# Designing a nanobody against a carrier domain: reading the interface one variant at a time

One serine gives this target its character. In carrier domains, the serine of an Asp-Ser-Leu motif typically holds the flexible phosphopantetheine arm that ferries the cargo. Here that serine lies inside the surface a nanobody is asked to cover, with greasy residues all around it. The target is a carrier domain-containing protein from Paraburkholderia, and the sequence may be one domain of a larger protein.

Target sequence: MTDFAVSIPVFTEQKGKRHTMRERIIKIIWSAIDRENDLRDTPIDVSAGEDTQLYGLNGQVDSLGLVSLVVEVESEIERKLGASVTLVSDRAMSARRSPFATIASLADYALSLTSEVTGV

Starting nanobody: QVQLQESGGGLVQAGGSLRLSCAASAAISIDYVMGWYRQAPGKERAAAAAANGDGSTLAADSVKGRFTISRDNAKNTVYLQMNSLKPEDTAVYYCAALNFLGGLLAYWGQGTQVTVSS

Modelled complex:
């Protein structure tokens, strides 16, 4: 459990522990947001945990910010999980509900793509 | 319906430069991000650089400082200036116009080959 992750039921340890693939992807997304926040005048507020709004009606990033975030997430999935995935793809185009709306939806989308590459 | 056409690819020696152009068949709404994706042999297609309608830009870490995207809304064209090219930049480069409202709506060009020889 972590101090700032009351809404995230994941152990606070960031490294060396065996986590589910989804938990690992959530940590990657959170780190990408943290990196993006170093570049922003108005940081993305992650206090809502997985319900954090990213793109859309109540979203905290514009389209370029979303691309920046997605690029970092793709890079980190490849580096840390060994999977080459592309989030801006035909799969996202066919979705009725945007995979880019929240941390949760992005994580679930990234998980589905990563699982296909790693052999489910 | 918008069609995107890339040009400017080719063979170049490492350390060299190329300039890619992407012309859209019609005006692209300022709400679209325009950008360049690339697909290296055996790899998934990945973003290299992108530009908002207001002129702000980003570049992937692997090309930052070497690639510069620019967008000319009056000509419905986006450019990618590629300097200090490396063999690992060898890829098919695709122009994209992306809108994220309600999900993803994407237009893609057919791609232009860039080959960087050592």
């Amino acid at each position: 459990m972590t101090d700032f992750a009351v809404s995230i039921p994941v152990f606070t340890e960031q490294k060396g522990k065996r986590h589910t693939m989804r938990e690992r992807i959530i940590k990657i997304i959170w780190s990408a947001i943290d990196r993006e926040n170093d570049l922003r005048d108005t940081p993305i507020d992650v206090s809502a945990g997985e319900d954090t709004q990213l793109y859309g009606l109540n979203g905290q990033v514009d389209s370029l910010g979303l691309v920046s975030l997605v690029v970092e997430v793709e890079s980190e999935i490849e580096r840390k999980l060994g999977a080459s995935v592309t989030l801006v793809s035909d799969r996202a185009m066919s979705a009725r509900r945007s995979p880019f709306a929240t941390i949760a939806s992005l994580a679930d989308y990234a998980l589905s793509l990563t699982s296909e590459v790693t052999g489910v | 319906q918008v069609q995107l056409q890339e040009s400017g690819g080719g063979l170049v020696q490492a350390g060299g430069s190329l300039r890619l152009s992407c012309a859209a068949s019609a005006a692209i709404s300022i709400d679209y991000v325009m950008g360049w994706y690339r697909q290296a042999p055996g790899k998934e297609r990945a973003a290299a650089a992108a530009a908002n309608g207001d002129g702000s830009t980003l570049a992937a870490d692997s090309v930052k400082g070497r690639f510069t995207i620019s967008r000319d809304n009056a000509k419905n064209t986006v450019y990618l200036q590629m300097n200090s090219l490396k063999p690992e930049d060898t890829a098919v480069y695709y122009c994209a116009a992306l809108n994220f409202l309600g999900g993803l709506l994407a237009y893609w060009g057919q791609g232009t080959q860039v080959t960087v020889s050592s």

These verdicts on binding, like the structures behind them, are computed predictions; nothing here has been measured. Numbering simply runs along each chain, so it won't match standard antibody schemes.

The serine is the target's Ser63. In the starting model, the binder's Val33 (CDR1) packs against it and Leu64. Leu58 (CDR2) covers Leu64, Val67 and Ser68. In CDR3, Phe100 reaches Tyr55, Ser63, Leu66, Val67, Val88 and Phe100 of the target, while Leu98 and Leu104 also meet Val88. At the edge, the binder's Asp61 forms a salt bridge with the target's Arg35. Each variant below is compared with the baseline, the best design so far.

1. What happens with Asp54→Gly in CDR2 plus Ala106→Ile in CDR3? The variant ranks better and becomes the baseline. Residue 54 has no steady target contact before or after. Ala106 touches only Met93, whereas Ile106 packs on Val88, Ser89 and Met93, and neighboring Leu104 now also meets the target's Phe100. The larger greasy side chain probably helps by covering more of this patch, though the two mutations aren't tested apart.

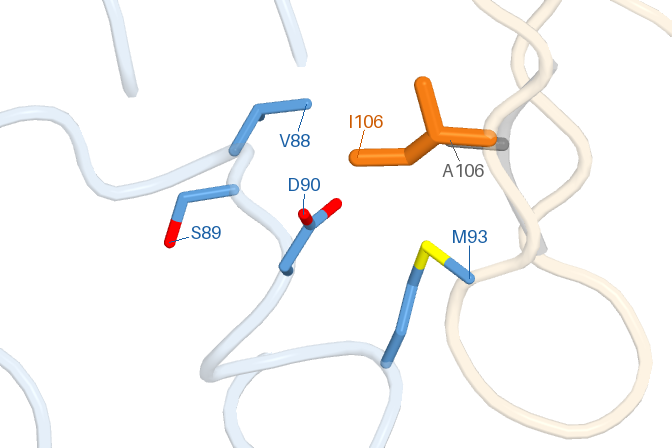
Ala106→Ile beside the target's Val88, Ser89, Asp90 and Met93, with the old side chain in gray, the new one in orange and the target residues in blue. In every panel, a dashed line is a polar contact in that particular model; some don't hold up in repeat predictions, and the text doesn't count them.

2. Can the loops take Leu58→Arg, Leu98→Phe and Leu101→Asp together? This one ranks far worse, so the baseline stays. Leu58 had packed on Leu64, Val67 and Ser68, Leu98 on Val88, and Leu101 had only grazed Tyr55. The model no longer places the binder with any confidence, so there are no new contacts to read. A likely factor is the charge that Arg58 brings to a largely greasy patch.

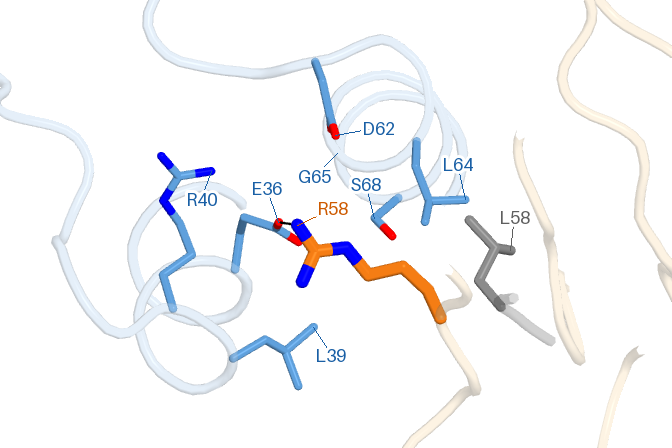
Leu58→Arg, drawn with the target's Glu36, Leu39, Arg40, Asp62, Leu64, Gly65 and Ser68.

3. How does the design respond to Ala50→Thr, Leu104→Phe and Ile106→Leu? It ranks far worse, and the baseline is kept. Ala50, in CDR2, makes light contact with Leu64 and Val67. Leu104 packs on Val88, Ala92, Met93 and Phe100, and Ile106 on Val88, Ser89 and Met93. No trustworthy placement comes back for the variant. Phe104 may be too bulky for the space Leu104 fills, but the three changes can't be separated.

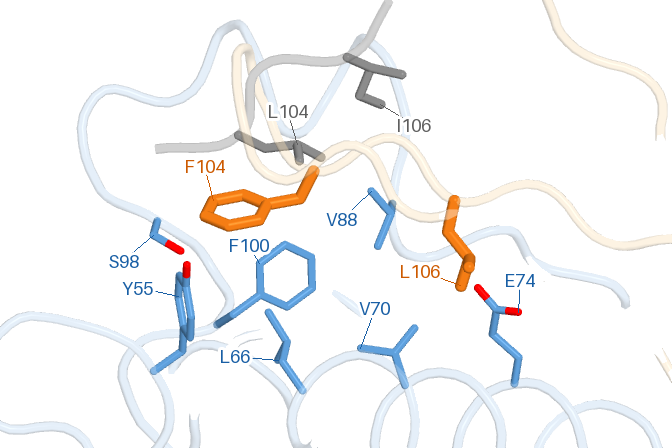
Leu104→Phe and Ile106→Leu near the target's Tyr55, Leu66, Val70, Glu74, Val88, Ser98 and Phe100.

4. What if the changes are Val33→Tyr, Thr57→Val and Ile106→Val? The result ranks far worse and is set aside. Val33 sits against Ser63 and Leu64, Thr57 of CDR2 brushes Leu64, and Ile106 covers Val88, Ser89 and Met93. The prediction doesn't settle on a binding position. Tyr33 is the largest change in size and may crowd the spot beside Ser63, though that remains a guess.

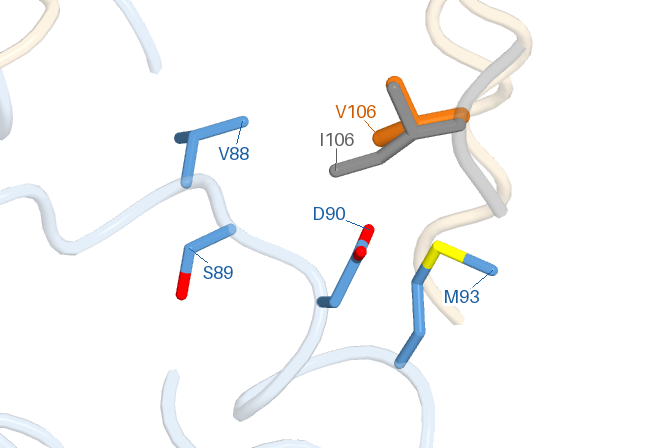
Ile106→Val, with the variant laid onto the earlier design's pose, beside the target's Val88, Ser89, Asp90 and Met93.

5. Does CDR3 accept Leu98→Ile, Leu104→His and Ile106→Val? The variant ranks far worse, leaving the baseline unchanged. This time there is a pose to inspect. Ile98 still packs on Val88, and Val106 keeps Val88 and Ser89 but loses Met93. His104 falls from four packing partners to a light touch on Asp90 and Met93. New contacts from Ala47 to Val71, Leu101 to Tyr55 and Leu105 to Val88 don't rescue the ranking. Polar His is probably a poor stand-in for Leu on this greasy surface.

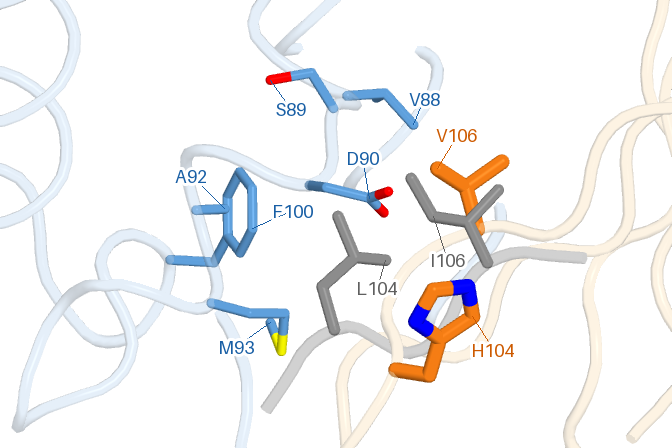
Leu104→His and Ile106→Val beside the target's Val88, Ser89, Asp90, Ala92, Met93 and Phe100.

6. What do Ala50→Asp and Leu98→Trp do as a pair? They rank far worse, and the baseline carries on. Ala50 lightly touches Leu64 and Val67, while Leu98 packs on Val88. With both changed, the predicted placement is too uncertain to interpret. Putting a negative charge next to Leu64 and Val67 is a plausible cost, but the much larger Trp98 could matter just as much.

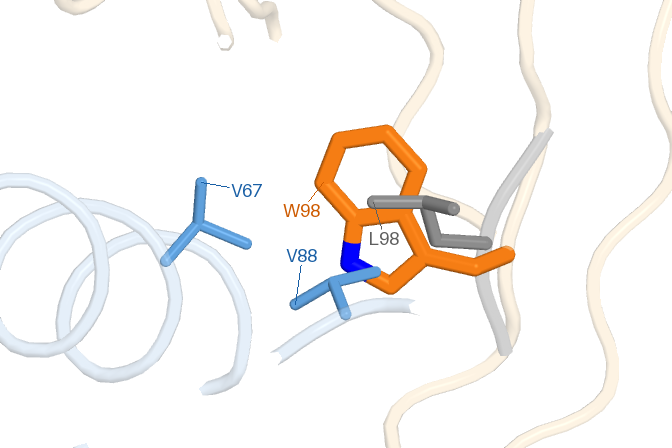
Leu98→Trp, with the variant laid onto the earlier design's pose, beside the target's Val67 and Val88.

7. Would Val33→Asp in CDR1 and Ile106→Ser in CDR3 suit the site? The pair ranks far worse, so neither mutation is carried forward. Val33 had rested on Ser63 and Leu64, and Ile106 on Val88, Ser89 and Met93. The variant's pose is left unresolved. Both mutations swap a greasy side chain for a polar or charged one, which likely weakens the fit at two points, in unknown shares.

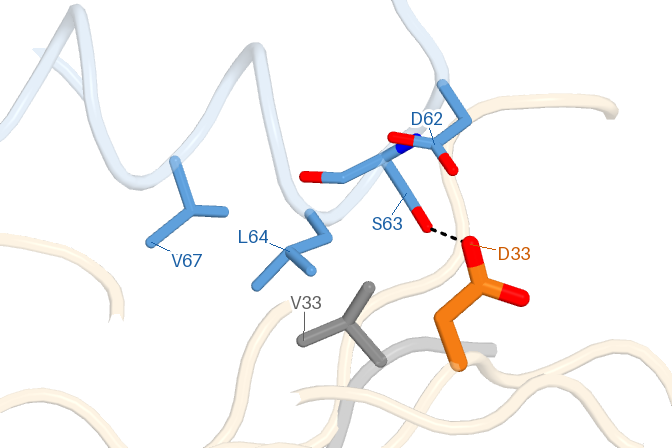
Val33→Asp beside the target's Asp62, Ser63, Leu64 and Val67.

8. How do Asp31→Arg, Thr57→Ile and Leu104→His fare together? They rank far worse, and the baseline holds. Asp31 in CDR1 only skims Ser63, and Thr57 only skims Leu64. Leu104 is the real anchor of the three, packing on Val88, Ala92, Met93 and Phe100. The model gives no dependable arrangement for the variant. Polar His104 is again a reasonable suspect, without being proven the cause.

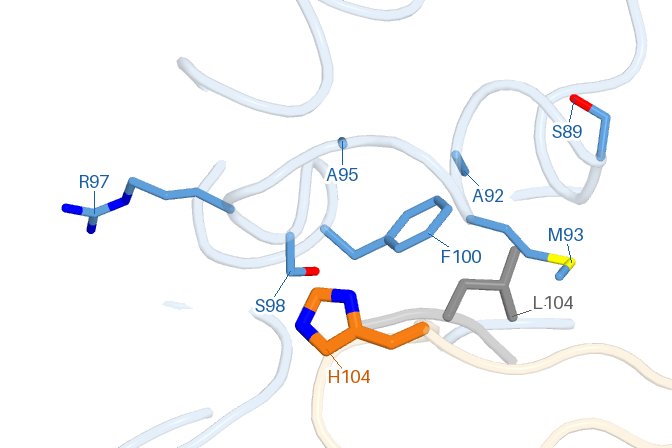
Leu104→His, with the variant laid onto the earlier design's pose, near the target's Ser89, Ala92, Met93, Ala95, Arg97, Ser98 and Phe100.

9. Can Asn52→Ser, Leu58→Ile and Leu98→His replace the originals? The variant ranks far worse and is dropped. Asn52 in CDR2 packs on Leu64, Leu58 on Leu64, Val67 and Ser68, and Leu98 on Val88. None of the replacements can be located reliably. Leu58→Ile is a mild change on paper, so polar His98 facing Val88 may be the heavier burden.

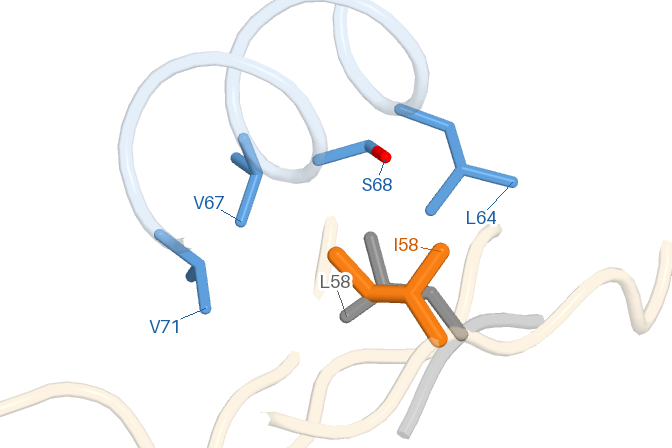
Leu58→Ile beside the target's Leu64, Val67, Ser68 and Val71.

10. What follows from Leu58→Pro plus Leu104→Trp? This variant ranks far worse, and the baseline remains as it was. Leu58 had covered Leu64, Val67 and Ser68, and Leu104 had covered Val88, Ala92, Met93 and Phe100. With the mutations, the binder has no convincing predicted seat. Size is one possible reason, since Pro is smaller than Leu and Trp much larger, but the contacts can't tell which matters.

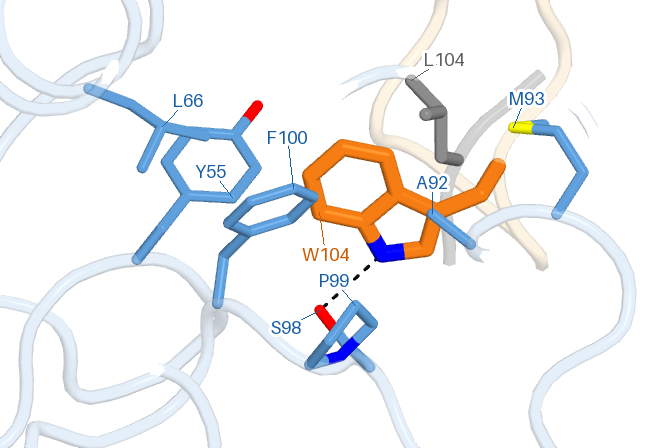
Leu104→Trp near the target's Tyr55, Leu66, Ala92, Met93, Ser98, Pro99 and Phe100.

11. Do Ile28→Leu, Thr57→Leu and Leu101→Arg matter, given how little these positions touch? Together they rank far worse, so the baseline is retained. Ile28 in CDR1 has no steady contact, Thr57 brushes Leu64, and Leu101 brushes Tyr55. The variant's placement can't be trusted. Such slight contacts don't explain so large a drop; the charge on Arg101 is one candidate, no more.

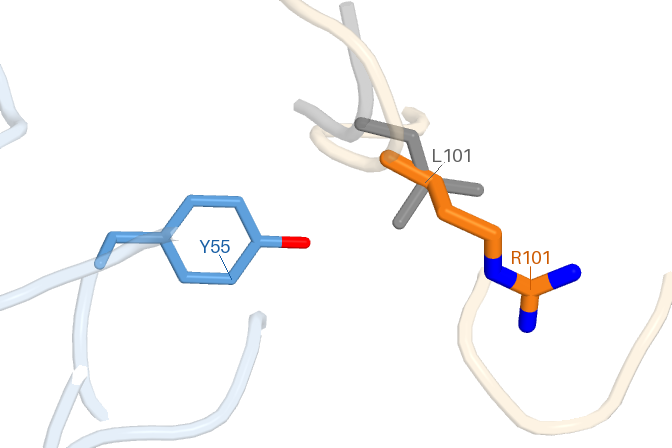
Leu101→Arg beside the target's Tyr55.

12. What about Leu58→Phe, Leu101→Ala and Leu105→Ile? The variant ranks better and takes over as the baseline. Phe58 keeps Leu64, Val67 and Ser68 and adds Val71. Ala101 still lightly touches Tyr55, and Ile105 still lightly touches Met93. The binder's Phe100 also picks up Val88. The bigger, aromatic Phe58 probably helps by covering more greasy surface, although the three mutations arrive together.

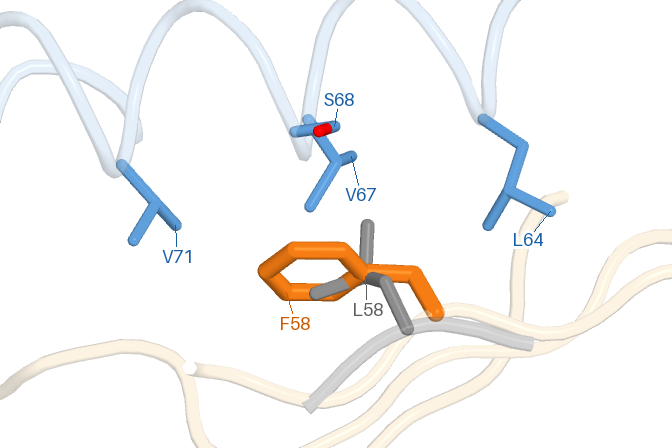
Leu58→Phe beside the target's Leu64, Val67, Ser68 and Val71.

13. Can the aromatic residues be rearranged with Phe58→Trp, Phe100→Ile and Leu104→Phe? The variant ranks far worse, and the baseline stands. Trp58 keeps Val67, Ser68 and Val71 but gives up Leu64. Phe104 retains all four of Leu104's partners. Ile100 holds Tyr55, Ser63 and Leu66 but loses Val67, Val88 and Phe100, and the salt bridge between Asp61 and Arg35 disappears. The smaller Ile100 likely leaves part of the site uncovered.

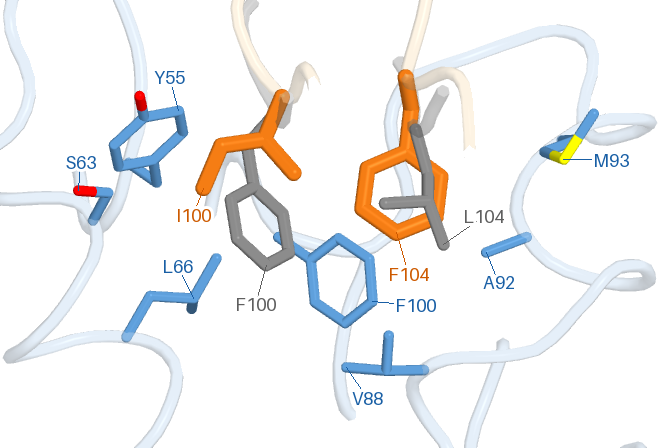
Phe100→Ile and Leu104→Phe near the target's Tyr55, Ser63, Leu66, Val88, Ala92, Met93 and Phe100.

14. How do Ser56→Lys, Phe100→Leu and Leu104→Tyr behave? They rank far worse, so the baseline isn't replaced. Lys56 in CDR2 touches Leu64 as lightly as Ser56 did. Leu100 keeps only Tyr55 and Leu66. Tyr104 gains a hydrogen bond to Ser98 and packs on Ser98, Pro99 and Phe100, but leaves Val88, Ala92 and Met93. One hydrogen bond probably doesn't repay that much lost greasy contact.

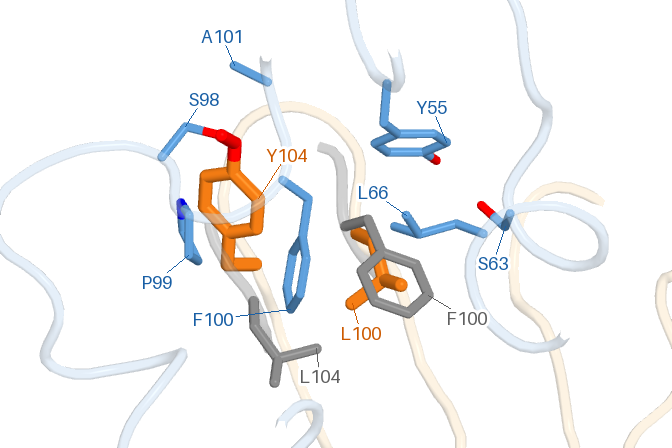
Phe100→Leu and Leu104→Tyr near the target's Tyr55, Ser63, Leu66, Ser98, Pro99, Phe100 and Ala101.

15. What do Ala50→Glu and Phe58→Ser change in CDR2? The variant ranks far worse, and the baseline is unaltered. The binder also sits differently on the target. Glu50 packs on Asp62 and Ser63 and forms hydrogen bonds with Ser63, including its backbone. Ser58, however, packs only on Gly56, where Phe58 had covered Leu64, Val67, Ser68 and Val71. Small, polar Ser58 likely can't replace that greasy cover, even with Glu50's new bonds.

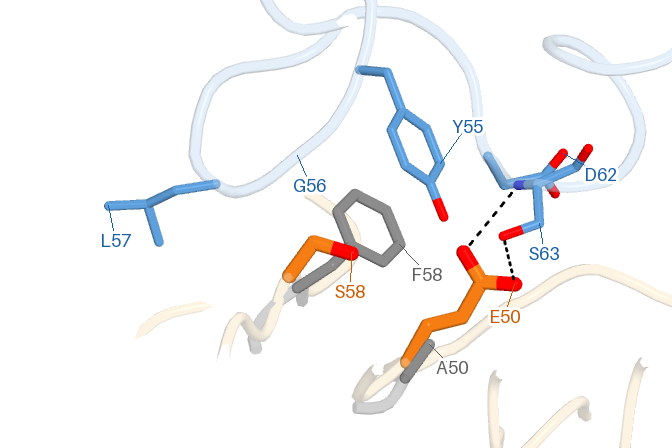
Ala50→Glu and Phe58→Ser, with the old binder laid onto the new pose, near the target's Tyr55, Gly56, Leu57, Asp62 and Ser63.

16. Does CDR3 tolerate Gly103→Tyr, Leu104→Ser and Ile106→Tyr? The variant ranks far worse, and the baseline persists. Tyr103 trades a light touch on Ser98 for light touches on Met93, Ala95 and Arg96. Ser104 barely reaches Met93, having lost Val88, Ala92 and Phe100. Tyr106 keeps Val88 but not Met93, and the framework's Tyr37 lets go of Val88. Short, polar Ser104 is probably part of the problem.

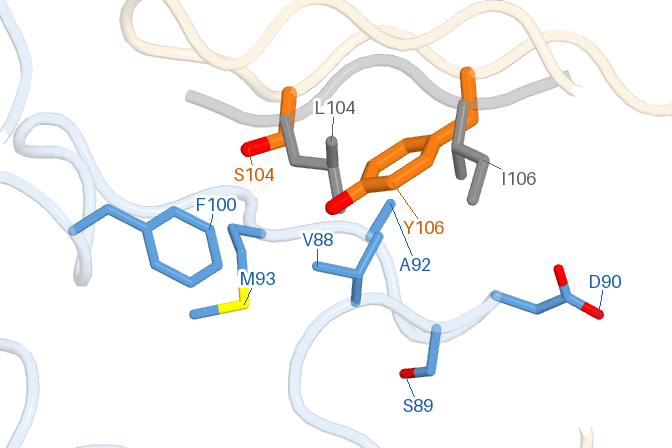
Leu104→Ser and Ile106→Tyr beside the target's Val88, Ser89, Asp90, Ala92, Met93 and Phe100.

17. What happens with Asn52→Leu, Phe100→Val and Ile106→Ala? The variant ranks far worse, and the baseline is left in place. Asn52 packs on Leu64, Ile106 on Val88 and Met93, and Phe100 on six target residues from Tyr55 to Phe100. No firm binding position emerges. Val100 is much smaller than Phe100 and may leave the center underfilled, though the other two changes could contribute.

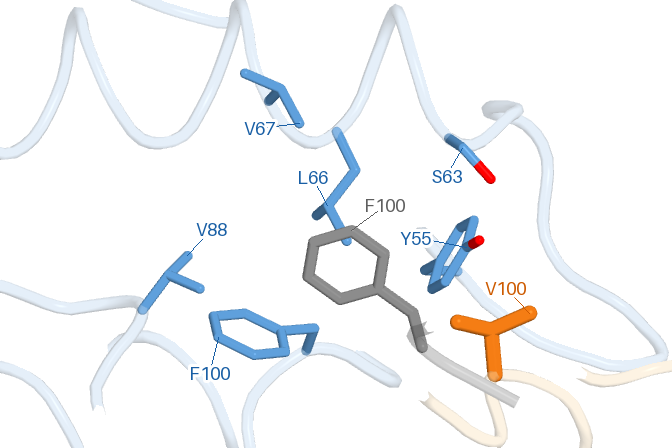
Phe100→Val near the target's Tyr55, Ser63, Leu66, Val67, Val88 and Phe100.

18. And Asn52→Asp with Leu98→Ile and Leu104→Ile? This variant ranks better and becomes the new baseline. Asp52 still packs on Leu64, despite lying close to the like-charged Asp62. Ile98 keeps Val88. Ile104 holds Ala92, Met93 and Phe100, exchanging Val88 for Pro99. Keeping a greasy side chain of similar size at 98 and 104 probably preserves the fit, but the contacts don't show where the gain comes from.

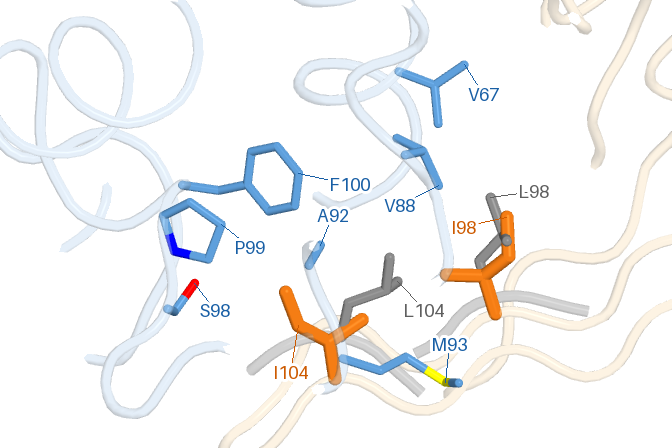
Leu98→Ile and Leu104→Ile near the target's Val67, Val88, Ala92, Met93, Ser98, Pro99 and Phe100.

That last variant is the overall best, and it ranks far better than the starting design.

Final nanobody: QVQLQESGGGLVQAGGSLRLSCAASAAISIDYVMGWYRQAPGKERAAAAAADGGGSTFAADSVKGRFTISRDNAKNTVYLQMNSLKPEDTAVYYCAAINFAGGIIIYWGQGTQVTVSS

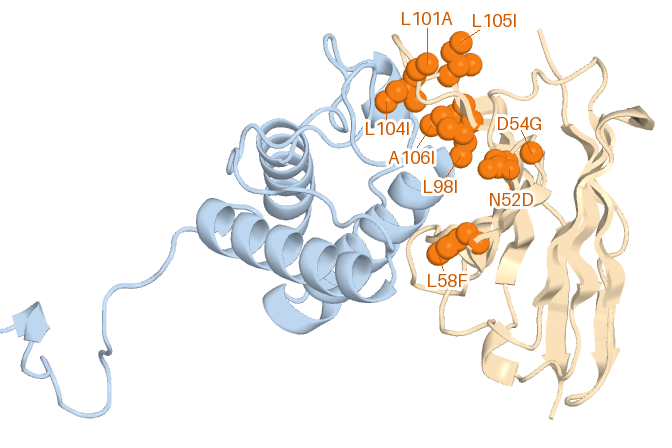
The whole final complex, with the target in pale blue, the binder in pale orange and the side chains that differ from the start as orange spheres.

What does this target want from a binder? Above all, the predictions favor a continuous greasy surface. Phe100 is its center, touching Tyr55, Ser63, Leu66, Val67, Val88 and the target's own Phe100; Ile, Leu and Val there all appear in variants that fall far behind. At 58, Phe over Val67, Ser68 and Val71 is the favored choice, while Arg, Pro, Ser, Ile and Trp all come with losses.

Around Val88 and Met93, the predictions favor mid-sized greasy side chains: Ile at 98, 104 and 106. Polar or bulky aromatic replacements at these positions appear only in losing variants. Val33 is best left small and greasy beside Ser63, and Ala50 best left small and uncharged. Asp52 is tolerated in the final model, but its neighbor Asp62 gives no reason to add more negative charge.

The framework frames this surface with polar contacts: Asp61 with Arg35, Lys43 with Glu78, Trp108 with Asp90, and a hydrogen bond from Arg45's backbone to Thr86. None of these framework residues is mutated here, so keeping them is a sensible default, not a tested rule. The same caution applies throughout, because every variant combines mutations and none proves what a single one does.